The target, a bacterial PIN domain-containing protein: MRVLIDTHVFIWWTSDVKKLSSRVHDLLLNPSTEAILSMVSIWEMQIKLSLGKLQFRTALSELVDDEINRNRIELLPLSLSHIYALSNLPNHHRDPFDRILIAQSMDEDLQILSIDEKFDAYGVKRLW

The starting binder, a nanobody: QVQLQESGGGLVQAGGSLRLSCTASGRLIGVQATGWFRQAPGKEREFVATVGRYDGGTDYADSVKGRFTISRDNAKNTVYLQMNSLKPEDTAVYYCAASYSYLTTVAEEYQYWGQGTQVTVSS

Predicted structure:
């Protein structure tokens, strides 16, 4: 199963695992699950760190490298097809990072791990 | 799913050294620290050392400070306990454990445990 994790899922994965639902936690523990982190989520976290709205004990680069190497998270680059897929989205969401994650989920045909029920309005396969 | 496996235990003379290894298999989702505990026969399990997953911060029991060093090799998913100047009172089964809590010394806060490796220090 291939799953795209939203930015909050990654943050909670690395910092506060109790905020993950038991379903999401169990899914991520399954070695057959292909967990995918978007580069857009990394960009969002870098902005939040710069603004003081997010804190980690270590540099973001070290955190991401550790998760890629030790937990086998796959990194999804941002492509033009992802960006152009935005034109197919209704204008309900304000957060540009959420919108591009939804577009990537649709373009790549990925299930998305997210607590945000608003994702359901786009017809993406959301798990929580 | 997640399994911790210790290795490196054995018999050693007092004053000698051993290096224990703890290798993780599977995903360590939410783990903030990996540590070592030990249990001698008839005694309660006691904290030995712990290391932070991402930043490498450490903490040690007073009884081992200056003699034991915990370290990590992230490329191998391995945490090491270098034990120098061993004493007969260090004789115990040594357990590797992983916690969702950063650098906790409390065994009940460790969610994953290895099966243990015997360390015996002869006088």
């Amino acid at each position: 199963m291939r799953v795209l994790i939203d930015t909050h899922v990654f943050i909670w994965w690395t910092s506060d695992v109790k905020k993950l639902s038991s379903r999401v936690h169990d899914l991520l523990l399954n070695p057959s699950t292909e967990a995918i982190l978007s580069m857009v989520s990394i960009w969002e976290m870098q902005i939040k760190l710069s603004l003081g709205k997010l804190q980690f004990r270590t540099a973001l680069s070290e955190l991401v490298d550790d998760e890629i190497n030790r937990n086998r998270i796959e990194l999804l680059p941002l492509s033009l097809s992802h960006i152009y897929a935005l034109s197919n989205l209704p204008n309900h969401h304000r957060d540009p990072f959420d919108r591009i994650l939804i577009a990537q989920s649709m373009d790549e045909d990925l299930q998305i791990l997210s607590i945000d029920e608003k994702f359901d309005a786009y017809g993406v396969k959301r798990l929580w | 799913q997640v399994q911790l496996q210790e290795s490196g235990g054995g018999l050693v003379q007092a004053g000698g050294s051993l290096r224990l290894s703890c290798t993780a298999s599977g995903r360590l989702i939410g783990v903030q620290a990996t540590g070592w505990f030990r249990q001698a026969p008839g005694k309660e399990r006691e904290f030995v050392a712990t290391v932070g997953r991402y930043d490498g911060g450490t903490d040690y029991a007073d009884s081992v400070k200056g003699r034991f060093t915990i370290s990590r090799d992230n490329a191998k998913n391995t945490v090491y306990l270098q034990m120098n100047s061993l004493k007969p009172e260090d004789t115990a089964v040594y357990y590797c454990a992983a916690s969702y809590s950063y650098l906790t010394t409390v065994a009940e806060e460790y969610q994953y445990w290895g099966q243990g490796t015997q360390v015996t220090v002869s006088s």

The target's site combines helical residues, including Trp13, Thr14, Leu29, Leu63, Asp66, Arg70 and Asn71, with loop residues such as Pro31 and Arg57. The binder starts with CDR1 beside Trp13 and Asn71, CDR2 against Leu63 and Asp66, and CDR3 reaching Val17 and Arg57.

All structures and outcomes here are computed rather than measured. Numbering runs sequentially along each chain, without an antibody scheme. Each candidate carries substitutions in the binder and is compared with the incumbent, the best design so far.

## Candidate 1

What does G26N/Y102R/Y112F do? It is predicted to diminish binding sharply, leaving no reliable pose. The binder's Tyr102 rests against the target's Arg57, so an arginine here may be repelled. Positions 26 and 112 make little contact, but their effects cannot be separated out.

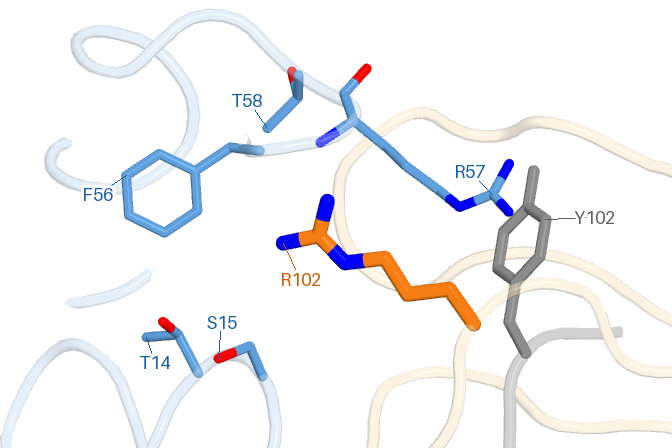
Y102R near the target's Arg57, with the old side chain gray, the new one orange and target residues blue. Each close-up shows one of several predicted models, with close polar atoms joined by dashes; the description keeps to bonds found in a majority of the models.

## Candidate 2

How does R27G/Y112L fare? The predicted loss is large, and the binder's placement becomes uncertain. In CDR1, Arg27 hydrogen-bonds to the target backbone at Leu28, Thr33 and Asn71. Glycine cannot make these bonds and may loosen the loop. Y112L alters a residue that only grazes the target's Leu29.

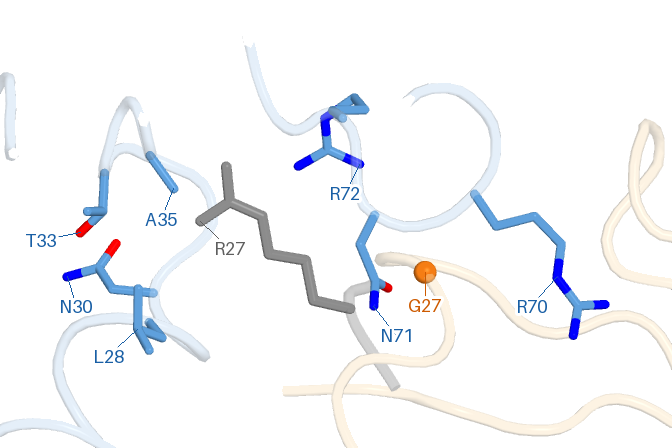
R27G, overlaid on the earlier pose, near the target's Leu28, Thr33 and Asn71.

## Candidate 3

What follows from L28P/Y54D/Y100R? Predicted binding is much weaker, with no dependable pose. Proline may disturb the binder's backbone hydrogen bond to the target's Asn71. Asp54 puts negative charge where tyrosine lies against the target's Leu63 and Asp66, and Arg100 replaces a ring touching the target's Val17. Any of these could contribute.

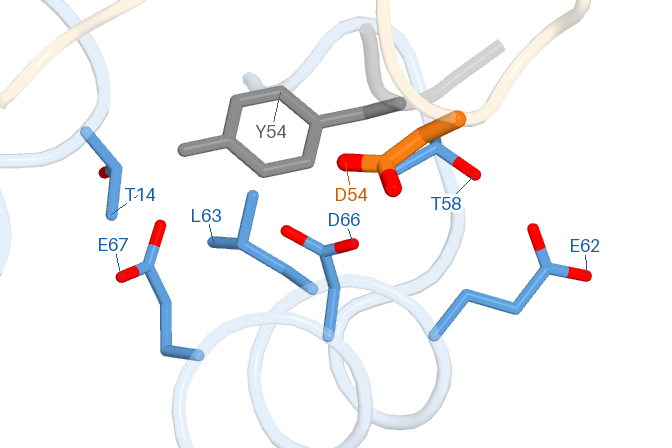
Y54D, overlaid on the earlier pose, beside the target's Leu63, Asp66 and Glu67.

## Candidate 4

What about Q32K/Y54L/Y102S? This is predicted to boost binding and becomes the incumbent. The binder's Lys32 hydrogen-bonds to the target's Trp13 backbone and leans on Thr14, whose backbone the glutamine had bonded. Leu54 gives up tyrosine's bond to the target's Glu67 but nestles among Thr58, Glu62, Leu63 and Asp66. Ser102 hardly reaches the target's Arg57.

The pose also shifts: the binder's Arg27 loses its bonds to the target backbone and, along with Ile29, settles against the target's Pro31. The benefit may come from this overall reseating.

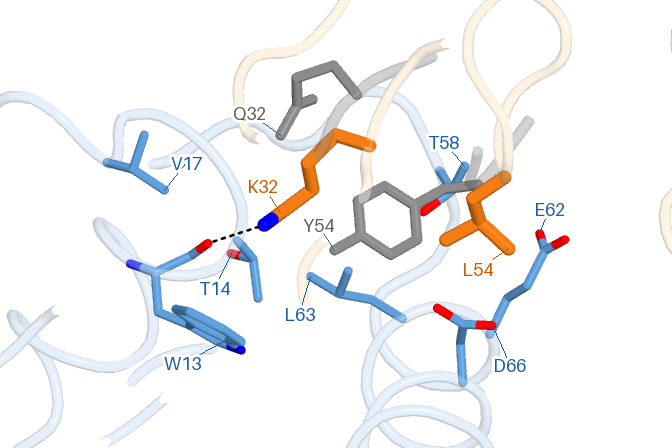
Y54L and Q32K with the target's Trp13, Thr14, Thr58, Glu62, Leu63 and Asp66.

## Candidate 5

Where does R27L/R53E/E109Q lead? It brings a large predicted loss and no trustworthy pose. The binder's Arg53 forms a salt bridge with the target's Asp66, which glutamate would probably repel. Gln109 removes the charge paired with the target's Lys18, while Leu27 changes the side chain facing the target's Pro31.

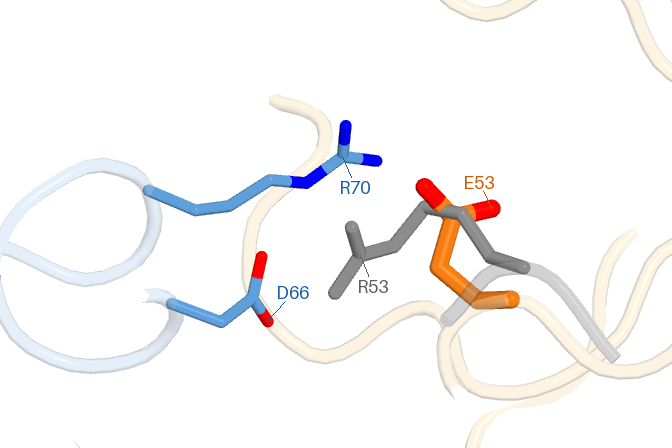
R53E, overlaid on the earlier pose, near the target's Asp66 and Arg70.

## Candidate 6

What is the effect of L28M/S102Q/L103D? Predicted binding is stronger, and all three substitutions carry forward. In CDR3, Ser102 and Leu103 only skim the target's Arg57. Now Gln102 hydrogen-bonds to it and to the target's Thr14 backbone, while Asp103 adds a salt bridge to Arg57. These polar partners plausibly explain the gain, since Met28 gives up leucine's packing against the target's Arg70.

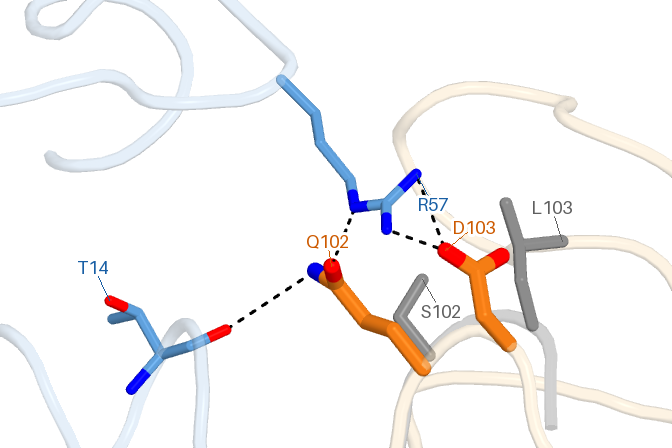
S102Q and L103D beside the target's Thr14 and Arg57.

## Candidate 7

How does R27Q/E109D compare? It is expected to be a stronger binder and takes over as incumbent. The binder's Arg27 has come close to the target's like-charged Arg72, whereas neutral Gln27 rests on Pro31. The shorter Asp109 keeps the salt bridge to the target's Lys18, and the binder's Ile29 regains contact with the target's Asn71. Relieved repulsion may help, but neither substitution is tested alone.

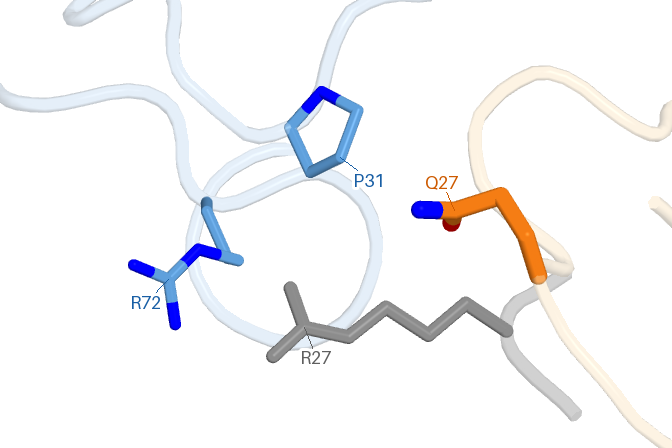
R27Q near the target's Pro31 and Arg72.

## Candidate 8

What happens with K32R/Y100D/S101G? The set is predicted to be very harmful, and no pose is convincing. The binder's Tyr100 now lies against the target's His25 and Leu29, a surface that small, charged aspartate would probably cover poorly. Arg32 may not fit where lysine meets the target's Trp13, and Gly101 may make CDR3 floppier.

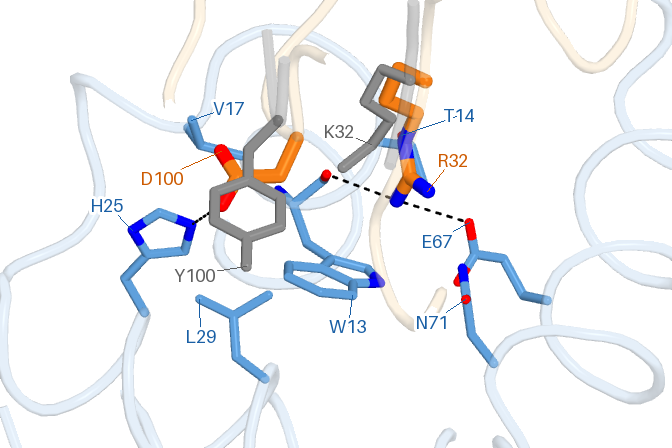
K32R and Y100D with the target's Trp13, Thr14, His25 and Leu29.

## Candidate 9

What comes of I29E/G30Q/R53E? Predicted binding is far weaker, without a credible pose. The binder's Ile29 sits among the target's Trp13, Leu29, Pro31 and Asn71, a largely nonpolar patch likely to disfavor glutamate. Gln30 adds bulk where the binder's backbone bonds to Asn71, and Glu53 again reverses the charge facing the target's Asp66.

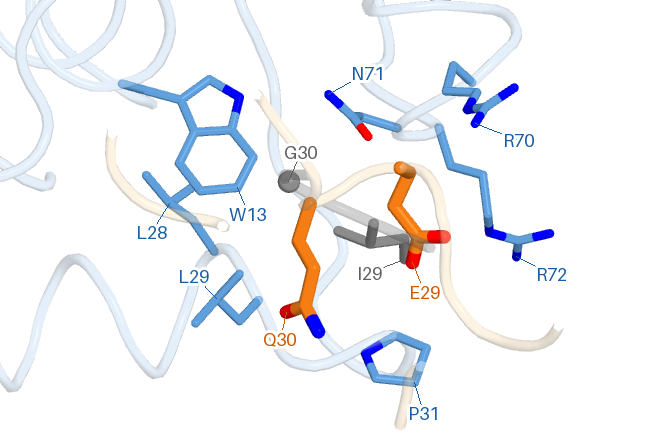
I29E and G30Q, overlaid on the earlier pose, near the target's Trp13, Leu29, Pro31 and Asn71.

## Candidate 10

How does the binder respond to L54Q/Y100E/S101K? A steep loss is predicted, and its position is unresolved. Glutamine and glutamate replace the hydrophobic surfaces that Leu54 presents to the target's Leu63 and Tyr100 to the target's Leu29, which probably costs packing. Lys101 adds size and charge at a position that merely brushes the target's Val17.

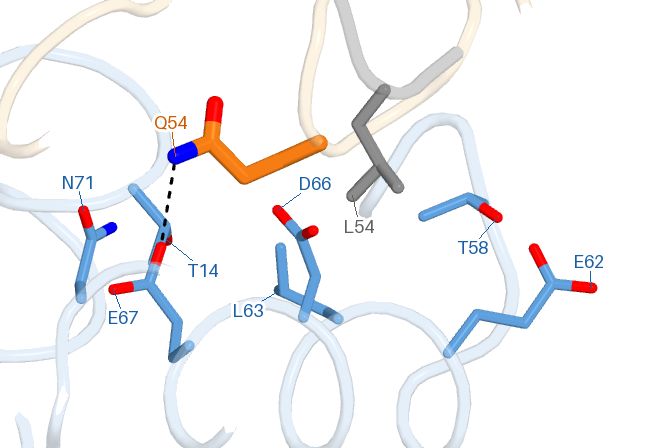
L54Q among the target's Thr58, Glu62, Leu63 and Asp66.

## Candidate 11

What does K32Q/D103L/D109E bring? This return to three starting residues is predicted to diminish binding greatly. Gln32 lacks lysine's bond to the target's Trp13 backbone, and Leu103 touches the target's Arg57 without a salt bridge. Glu109 still pairs with the target's Lys18, so the first two are likelier causes. The binder's Leu54 also loses contact with the target's Glu62.

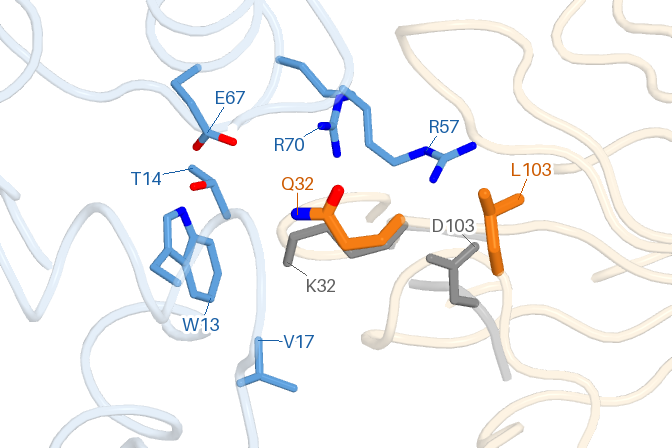
K32Q and D103L with the target's Trp13, Thr14 and Arg57.

## Candidate 12

And G30F/D103N? This is expected to be a much weaker binder, with no well-defined pose. A phenyl ring may crowd the place where the binder's Gly30 bonds to the target's Asn71. Asn103 also removes a charge facing the target's Arg57, so this pair alone cannot identify the cause.

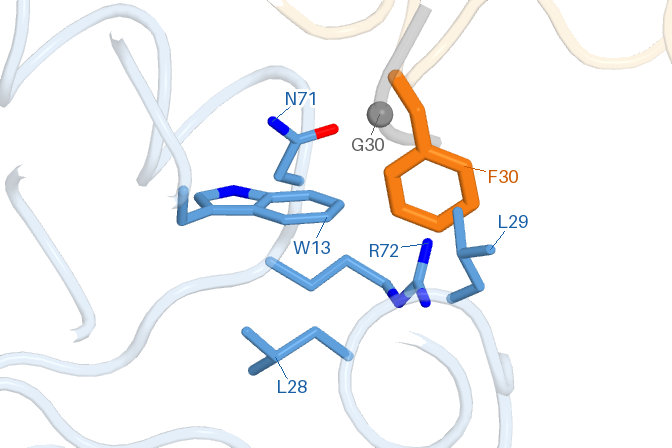
G30F near the target's Trp13, Leu28 and Asn71.

## Candidate 13

What changes with Q27R/V31I/D103N? Predicted binding stays about level, and the incumbent remains. Arg27 lies on the target's Pro31 as glutamine does, and the binder's position 31 makes no steady contact either way. Asn103 trades the salt bridge to the target's Arg57 for a hydrogen bond.

Unless the substitutions offset one another, neither a neutral residue at 27 nor a charge at 103 is essential. That makes G30F the likelier cause of candidate 12's predicted loss.

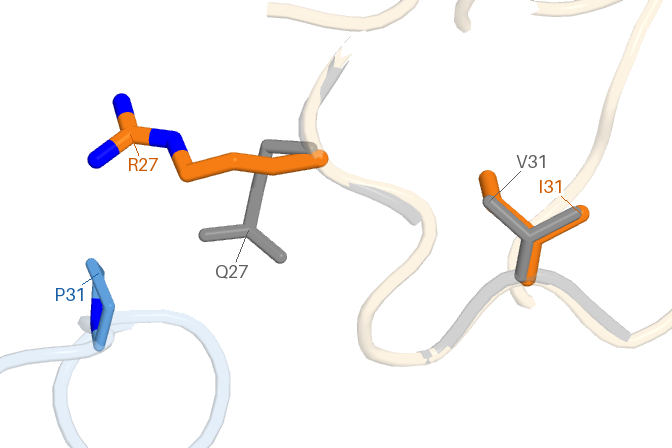
Q27R and V31I, shown with the target's Pro31.

## Candidate 14

How does D55S/Q102L/D103N turn out? Its predicted binding is much weaker. The binder's Asp55 and Asp103 both form salt bridges with the target's Arg57, while Gln102 hydrogen-bonds to Arg57 and the Thr14 backbone. The replacements lose all these bonds and only graze the target. Arg57 apparently tolerates a change in one partner, as in candidate 13, but not the loss of the whole network.

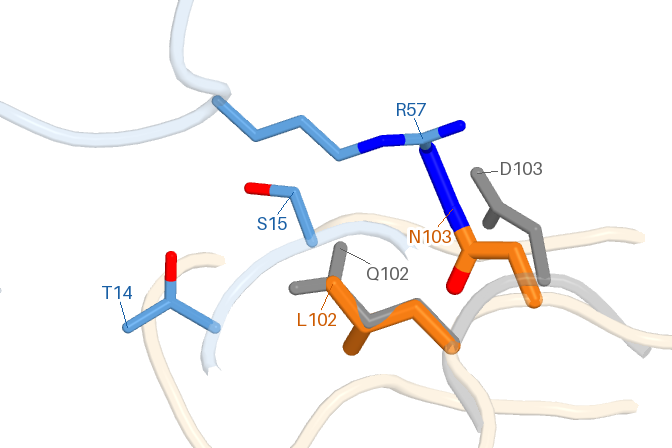
Q102L and D103N near the target's Thr14, Ser15 and Arg57.

## Candidate 15

What results from R53M/L54K? The pair is predicted to be strongly harmful. Met53 removes a like charge near the target's Arg70 but sacrifices the salt bridge to Asp66. Lys54 still touches the target's Leu63 and Asp66, yet loses Thr58 and Glu62. Despite the acidic neighbors, position 54 seems to be more about packing than charge.

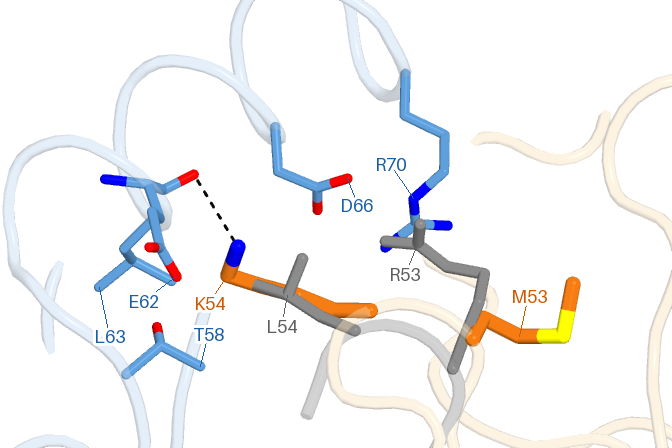
L54K and R53M with the target's Thr58, Glu62, Leu63, Asp66 and Arg70.

## What this target wants

The best design is candidate 7, which carries R27Q/L28M/Q32K/Y54L/Y102Q/L103D/E109D. Its modelled interface is confident, and its predicted binding is far stronger than the starting binder's.

Its sequence: QVQLQESGGGLVQAGGSLRLSCTASGQMIGVKATGWFRQAPGKEREFVATVGRLDGGTDYADSVKGRFTISRDNAKNTVYLQMNSLKPEDTAVYYCAASYSQDTTVAEDYQYWGQGTQVTVSS

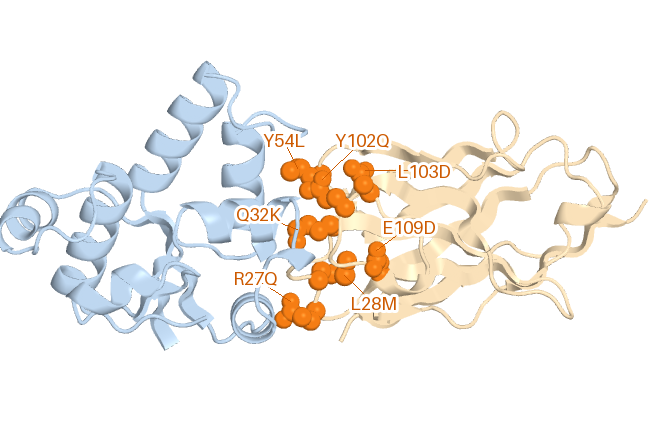
The final complex, with the target pale blue, the binder pale orange and side chains that differ from the start as orange spheres.

Because substitutions come in groups, preferences at single positions are inferences. The predictions favor hydrophobic packing from the binder's Ile29, Leu54 and Tyr100, facing the target's Trp13 and Pro31, Leu63, and His25 and Leu29, respectively. They also favor glycine at 30, close to the target's Asn71, and lysine at 32, reaching the target's Trp13 backbone.

Around this packing, they favor complementary polar groups: Arg53 for the target's Asp66, an acid at 109 for the target's Lys18, and Asp55, Gln102 and Asp103 around the target's Arg57. Asparagine appears acceptable at 103 while the other partners remain, as does either glutamine or arginine at 27.

The predictions argue against charged or strongly polar replacements at 29, 54 and 100, bulk at 30, removing the positive charge at 53, and stripping Arg57 of its polar partners.